Mutating a nanobody against a Peribacillus acylphosphatase

The target is an acylphosphatase from Peribacillus, possibly a single domain of it, and the binder is a nanobody (VHH). Every structure and binding outcome here is a prediction, with no affinity measurement behind it.

Target sequence: MIKRYIITITGSVQGVGYRSFTASAAVELGIRGNVHNNIDGSVQVIIETEETTYQSLLTKLMKGPPFSKVDKLDCRVEEASGEFHYILTRTP

Starting nanobody: QVKLQESGGGLVQPGGSLRLSCASSVPLSRIPISGWYRQAPGKQRELVAGIARDGRTYYADSVKGRFTISRDDAKNTVFLQMNSLTTEDTAVYYCNALVDRGLDQRLYWGQGTQVTVSS

Computed backbone of the complex, before any changes:
């Protein structure tokens, strides 16, 4: 069933192409949502998808692009709102 | 409360093998994804291998064909079998796991185990 996953990734994840990497992975997997940089240096990924597709994205997020480093990952799981109509987009 | 404990490191000659274990204090059914990472002196920590709860695995290019990640739900343990070791594999090896806590999931790291490959 489709759920909403609100993922916060902390580490060396800004300025290393992490948002672009995430967007490419989401396009490949057909995932709707958004990715953006938080002011505190973390990256936030908000998606609505099935659990198996979420697990596939996780394998990519934990690897990340070259020179990235994931120190911390937190994910909140909620009911899907249906707000995302397009494949994952970057918010400037 | 969640603890990951690595073991199985040590000194080994080039061409040798080691098996690392990552014992989890929680059932592996609560771990959507787990992995092994390594950090050599003066280098950044890098991915070695990962495994998802559905059995899907992924590897760094430098270890493909030599290392195998696996999980044993009965033992609450994730393993890394390392074959054909070279001096380039010398590092502290860390495991991690994303743990499902019901309404959220959180990443935990072990303390590390030293692997030294030398003649």
């Amino acid at each position: 069933m489709i759920k909403r996953y609100i993922i916060t990734i902390t580490g060396s994840v800004q300025g290393v192409g992490y948002r672009s990497f995430t967007a490419s992975a989401a396009v490949e997997l057909g995932i709707r949502g958004n990715v953006h940089n938080n002011i505190d240096g973390s990256v936030q990924v908000i998606i609505e998808t099935e659990e198996t597709t979420y697990q596939s994205l996780l394998t990519k997020l934990m690897k990340g692009p070259p020179f990235s480093k994931v120190d911390k990952l937190d994910c909140r799981v909620e009911e899907a709102s249906g707000e995302f109509h397009y494949i994952l987009t970057r918010t400037p | 409360q969640v603890k990951l404990q690595e073991s199985g490191g040590g000194l080994v000659q080039p061409g040798g093998s080691l098996r690392l274990s990552c014992a989890s204090s929680v059932p592996l059914s609560r771990i959507p994804i787990s992995g092994w990472y390594r950090q050599a002196p003066g280098k950044q920590r890098e991915l070695v291998a990962g495994i998802a709860r559905d059995g899907r695995t992924y590897y760094a290019d430098s270890v493909k064909g030599r290392f195998t990640i696996s999980r044993d739900d009965a033992k609450n343990t994730v393993f890394l079998q390392m074959n054909s070791l070279t001096t380039e594999d010398t590092a502290v090896y860390y495991c991690n796991a994303l743990v499902d806590r019901g309404l959220d999931q959180r990443l935990y790291w072990g303390q590390g185990t030293q692997v030294t490959v030398s003649s």

Numbering runs sequentially along each chain rather than by an antibody scheme. The nanobody sits across a target helix and strand. Its I33, L47 and Y58 rest on the helix, where its R53 also forms a salt bridge with target E51. CDR3 runs along the strand, with nanobody Q105 and L107 hydrogen-bonding backbone to backbone with target C75 and L73. Framework R45 and W109 reach target D71.

Each mutant changes one nanobody residue in the best design so far and is compared with that design. Only improvements are carried forward.

1. Y59, in CDR2, has no steady contact with the target. Is Y59N bad news for binding? No, predicted binding rises sharply, and the mutation is kept. The asparagine only grazes target K63, so the contacts do not explain a gain this large.

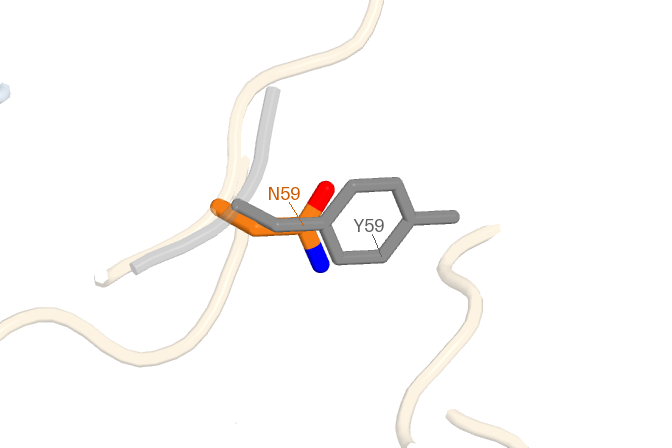
Y59N, with no target residue near enough to draw; close-ups show the old side chain in gray, the new in orange and target residues in blue. In every panel, a dashed line is a polar contact in that particular model; the text follows the consensus of the predictions, so the two can differ.

2. I33, in CDR1, lies against target L58, T59 and M62. Is I33L likely to be harmful? Yes, predicted binding falls steeply, and the mutant finds no reliable placement. Leucine is just as hydrophobic but branches farther from the backbone, so shape probably matters on this part of the helix.

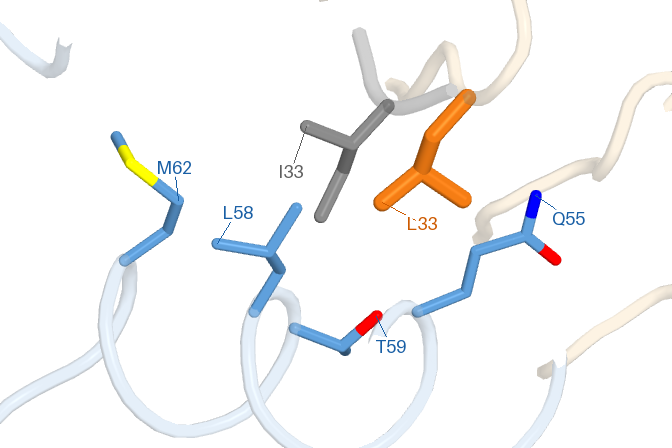
I33L with target Q55, L58, T59 and M62.

3. Y58, in CDR2, rests on target T59. Suppose someone swaps in Y58R: would that be an upgrade? No, it is a large predicted downgrade, leaving the binding position uncertain. A flexible, charged chain is probably a poor substitute for a flat ring against the helix.

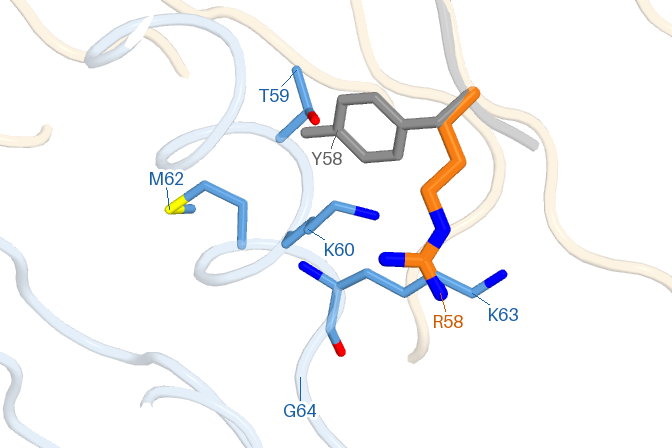
Y58R, overlaid on the earlier design's pose, with target T59, K60, M62, K63 and G64.

4. R106, in CDR3, forms a salt bridge with target D74. Is R106Y bad news? Yes, modelled binding suffers badly, and no convincing complex emerges. Tyrosine has no positive charge to offer the aspartate, which is the likely cause.

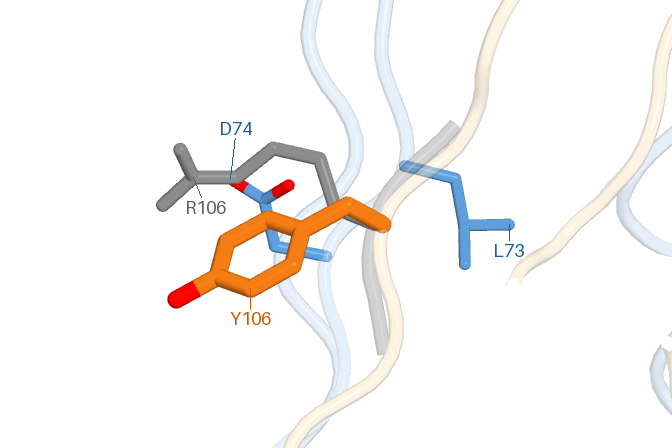
R106Y with target L73 and D74.

5. L98, in CDR3, touches target L58 and L73, spanning helix and strand. Is L98I likely to hurt? Yes, predicted binding is far weaker. Yet isoleucine keeps both partners and adds target M62, while nanobody P32 settles against target Q55. The contacts do not account for the loss, though branching next to the backbone may fit less comfortably here.

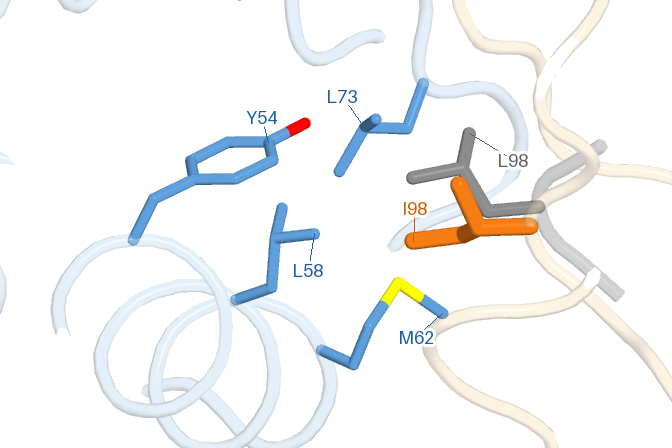
L98I with target Y54, L58, M62 and L73.

6. Suppose I33H replaces the CDR1 isoleucine that touches target L58, T59 and M62. Would that be an upgrade? No, it is a predicted downgrade. Histidine still meets L58 and T59, even hydrogen-bonding to the latter, but loses M62. Nanobody L103 also gains a backbone hydrogen bond with target V77. As with leucine, the problem may be losing isoleucine's particular fit, which the new bonds apparently cannot repay.

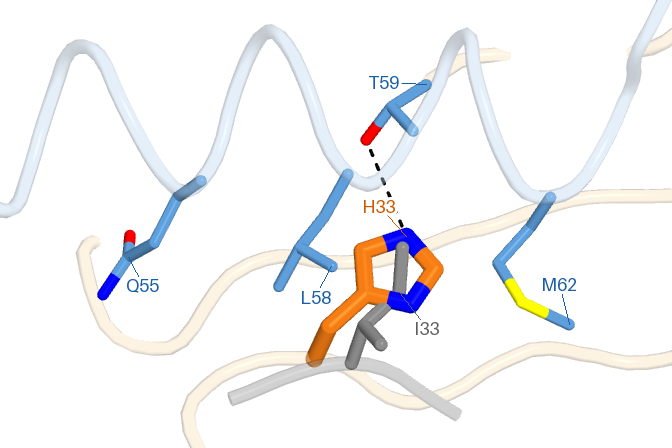
I33H with target Q55, L58, T59 and M62.

7. Is Y58I, at the CDR2 tyrosine lying on target T59, bad news? Yes, computed binding drops a long way, and the nanobody cannot be placed with confidence. Since both arginine and isoleucine fall short, the ring itself may be what suits this surface.

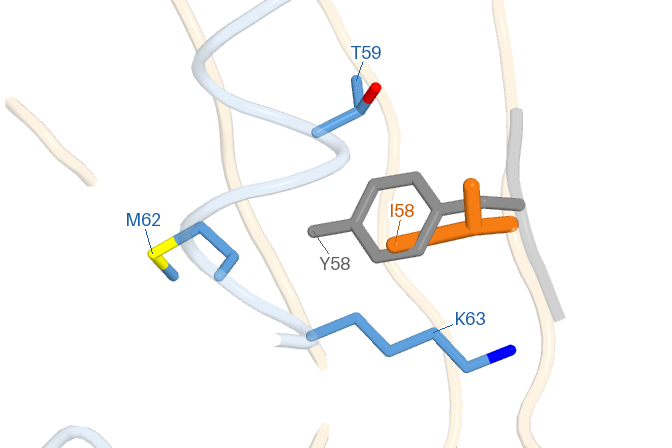
Y58I with target T59, M62 and K63.

8. D54, in CDR2, hydrogen-bonds through its backbone to target Q55. Is D54G likely to be harmful? Yes, binding is expected to weaken. Glycine only brushes Q55, and nanobody R56 stops packing against target S56. Glycine's flexibility may loosen the loop, which is how a side-chain change can cost a backbone bond.

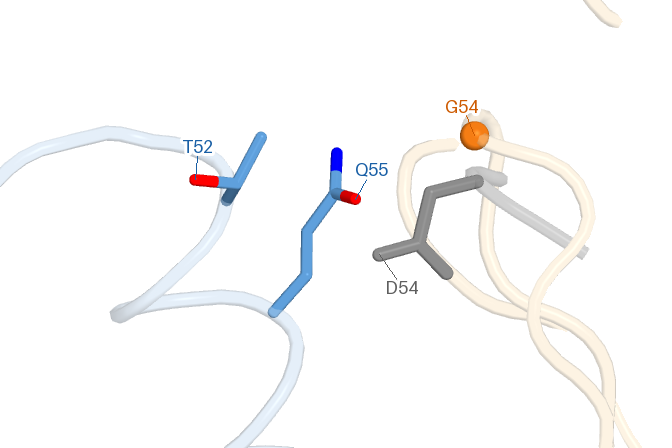
D54G with target T52 and Q55.

9. D104, in CDR3, makes only glancing contact with target C75 and R76. Suppose D104L goes in: is that an upgrade? Yes, it is a predicted upgrade, and it joins Y59N. Leucine lightly touches those residues and target D74, while nanobody L103 gains a backbone hydrogen bond with target V77. Removing a negative charge near D74 may help the loop pair farther along the strand. That bond also appears with I33H, however, so it is no guarantee of improvement.

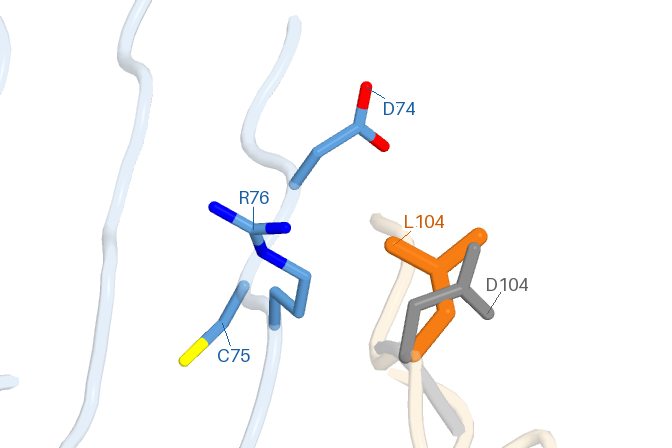
D104L with target D74, C75 and R76.

10. L107, in CDR3, nestles against target M62, K72 and L73, and its backbone pairs with that of L73. Is L107R bad news? Yes, predicted binding suffers heavily, with no dependable pose. Arginine brings positive charge to a largely hydrophobic spot beside a lysine, probably an unwelcome setting.

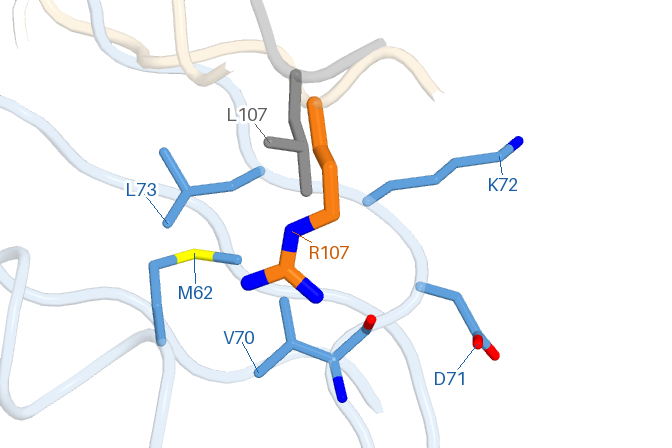
L107R, overlaid on the earlier design's pose, with target M62, V70, D71, K72 and L73.

11. L107N puts a small, uncharged amide in place of the same leucine, against target M62, K72 and L73. Is it likely to do harm? Yes, the predicted loss is severe, and the placement is again unresolved. Charge therefore seems not to be the whole story: asparagine probably lacks the greasy surface this patch favors.

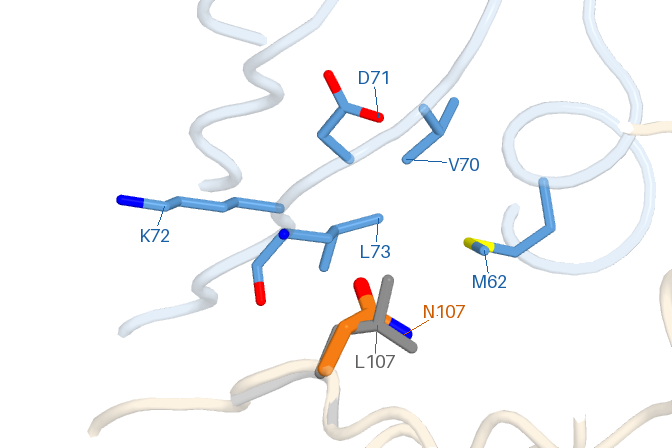
L107N, overlaid on the earlier design's pose, with target M62, V70, D71, K72 and L73.

12. Suppose L107Q offers a longer amide to the leucine's target partners, M62, K72 and L73. Would that be an upgrade? No, it is a major computed downgrade, without a trustworthy complex. Extra reach does not help, presumably because burying a polar tip still means stripping away its water.

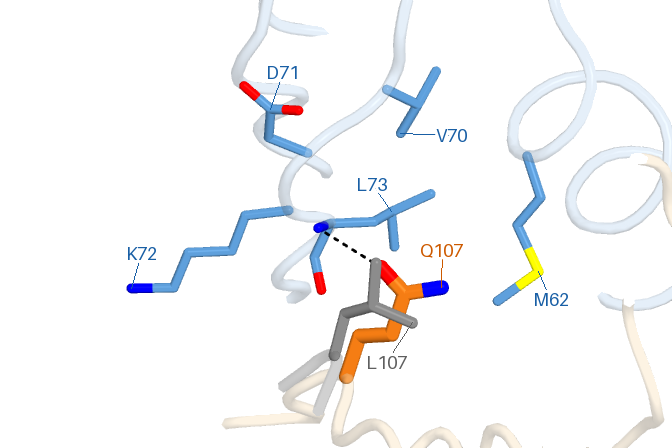
L107Q with target M62, V70, D71, K72 and L73.

13. L107H presents a ring where leucine meets target M62, K72 and L73. Is that bad news? Yes, modelled binding is much poorer, and no clear pose forms. Every replacement tried here is more polar than leucine, which suggests that hydrophobic packing supports the backbone pairing.

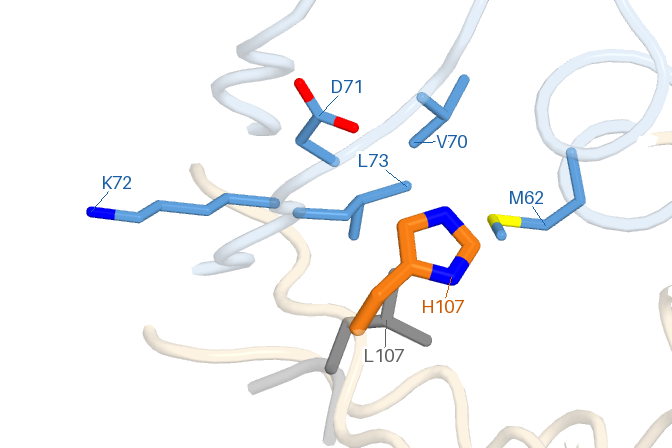
L107H, overlaid on the earlier design's pose, with target M62, V70, D71, K72 and L73.

14. L98Y enlarges the CDR3 side chain that touches target L58 and L73. Is it likely to be harmful? Yes, predicted binding drops sharply, and the docking becomes uncertain. Together with L98I, this suggests a snug space that suits leucine's shape and tolerates neither different branching nor a bulky ring.

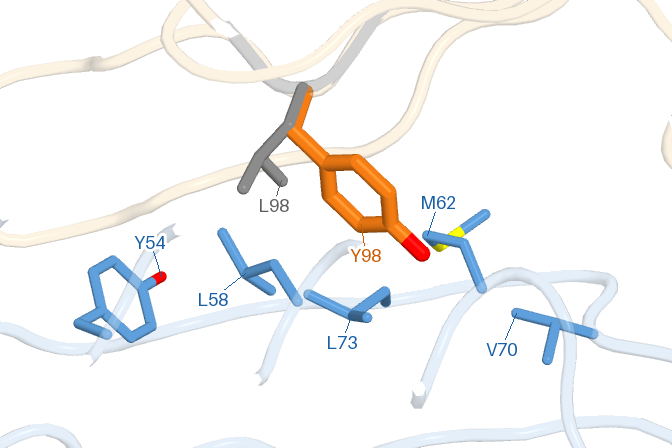
L98Y with target Y54, L58, M62, V70 and L73.

15. A52, in CDR2, only just reaches target Q55. Suppose someone swaps in A52V: would binding benefit? Yes, it is predicted to improve, and A52V is carried forward with Y59N and D104L. Valine packs against Q55, probably filling room that alanine leaves empty. Nanobody R56 loses its packing against target S56, apparently an affordable price.

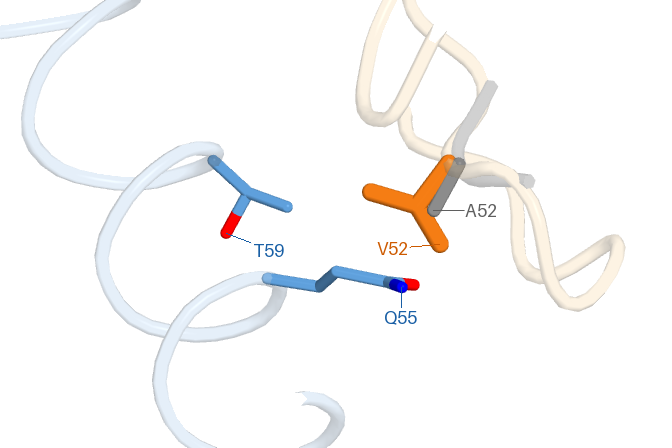
A52V with target Q55 and T59.

16. Y58 still rests on target T59, now in a design that also carries D104L and A52V. Is Y58R bad news in this setting? Yes, predicted binding suffers, though less than before. This time the mutant has a pose, in which arginine gives up the T59 packing and sits near the likewise positive target K60. Repulsion may add to the cost of losing the ring.

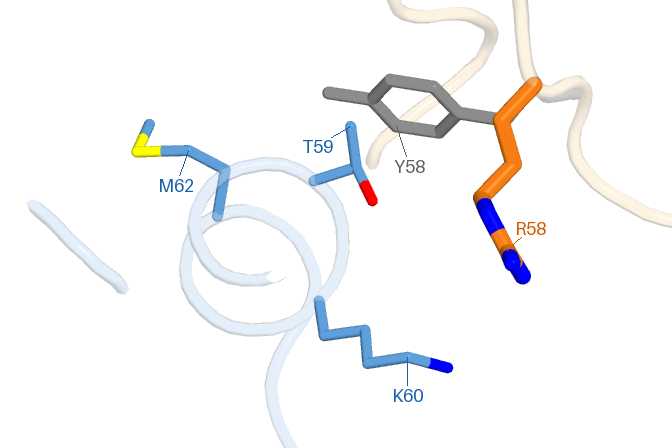
Y58R with target T59, K60 and M62.

The best design overall carries A52V, Y59N and D104L. It is predicted to bind far better than the starting nanobody, and its modelled interface is a confident one.

Final nanobody: QVKLQESGGGLVQPGGSLRLSCASSVPLSRIPISGWYRQAPGKQRELVAGIVRDGRTYNADSVKGRFTISRDDAKNTVFLQMNSLTTEDTAVYYCNALVDRGLLQRLYWGQGTQVTVSS

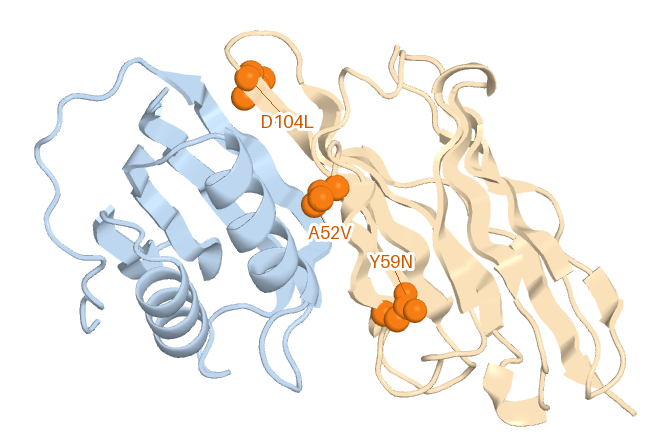
The whole final complex, with the target in pale blue, the nanobody in pale orange and side chains that differ from the start as orange spheres.

So what does this target want? The predictions favor closely fitted hydrophobic side chains over its L58, T59, M62 and L73: isoleucine at nanobody position 33 and leucine at 98 and 107. Along the helix, they favor nanobody Y58 on target T59, V52 against target Q55, and aspartate over glycine at nanobody position 54. Along the strand, they favor nanobody R106 opposite target D74 and leucine over aspartate at 104, with CDR3 pairing its backbone to target L73, C75 and V77. Nanobody N59 is also favored, for reasons the contacts leave open. The salt bridges from nanobody R45 and R53 to target D71 and E51 are present at both start and finish, but no mutant tests them.

The predictions argue against polar side chains at nanobody position 107, reshaping 33 or 98, removing the charge at 106, and trading the ring at 58 for isoleucine or for a positive charge near target K60.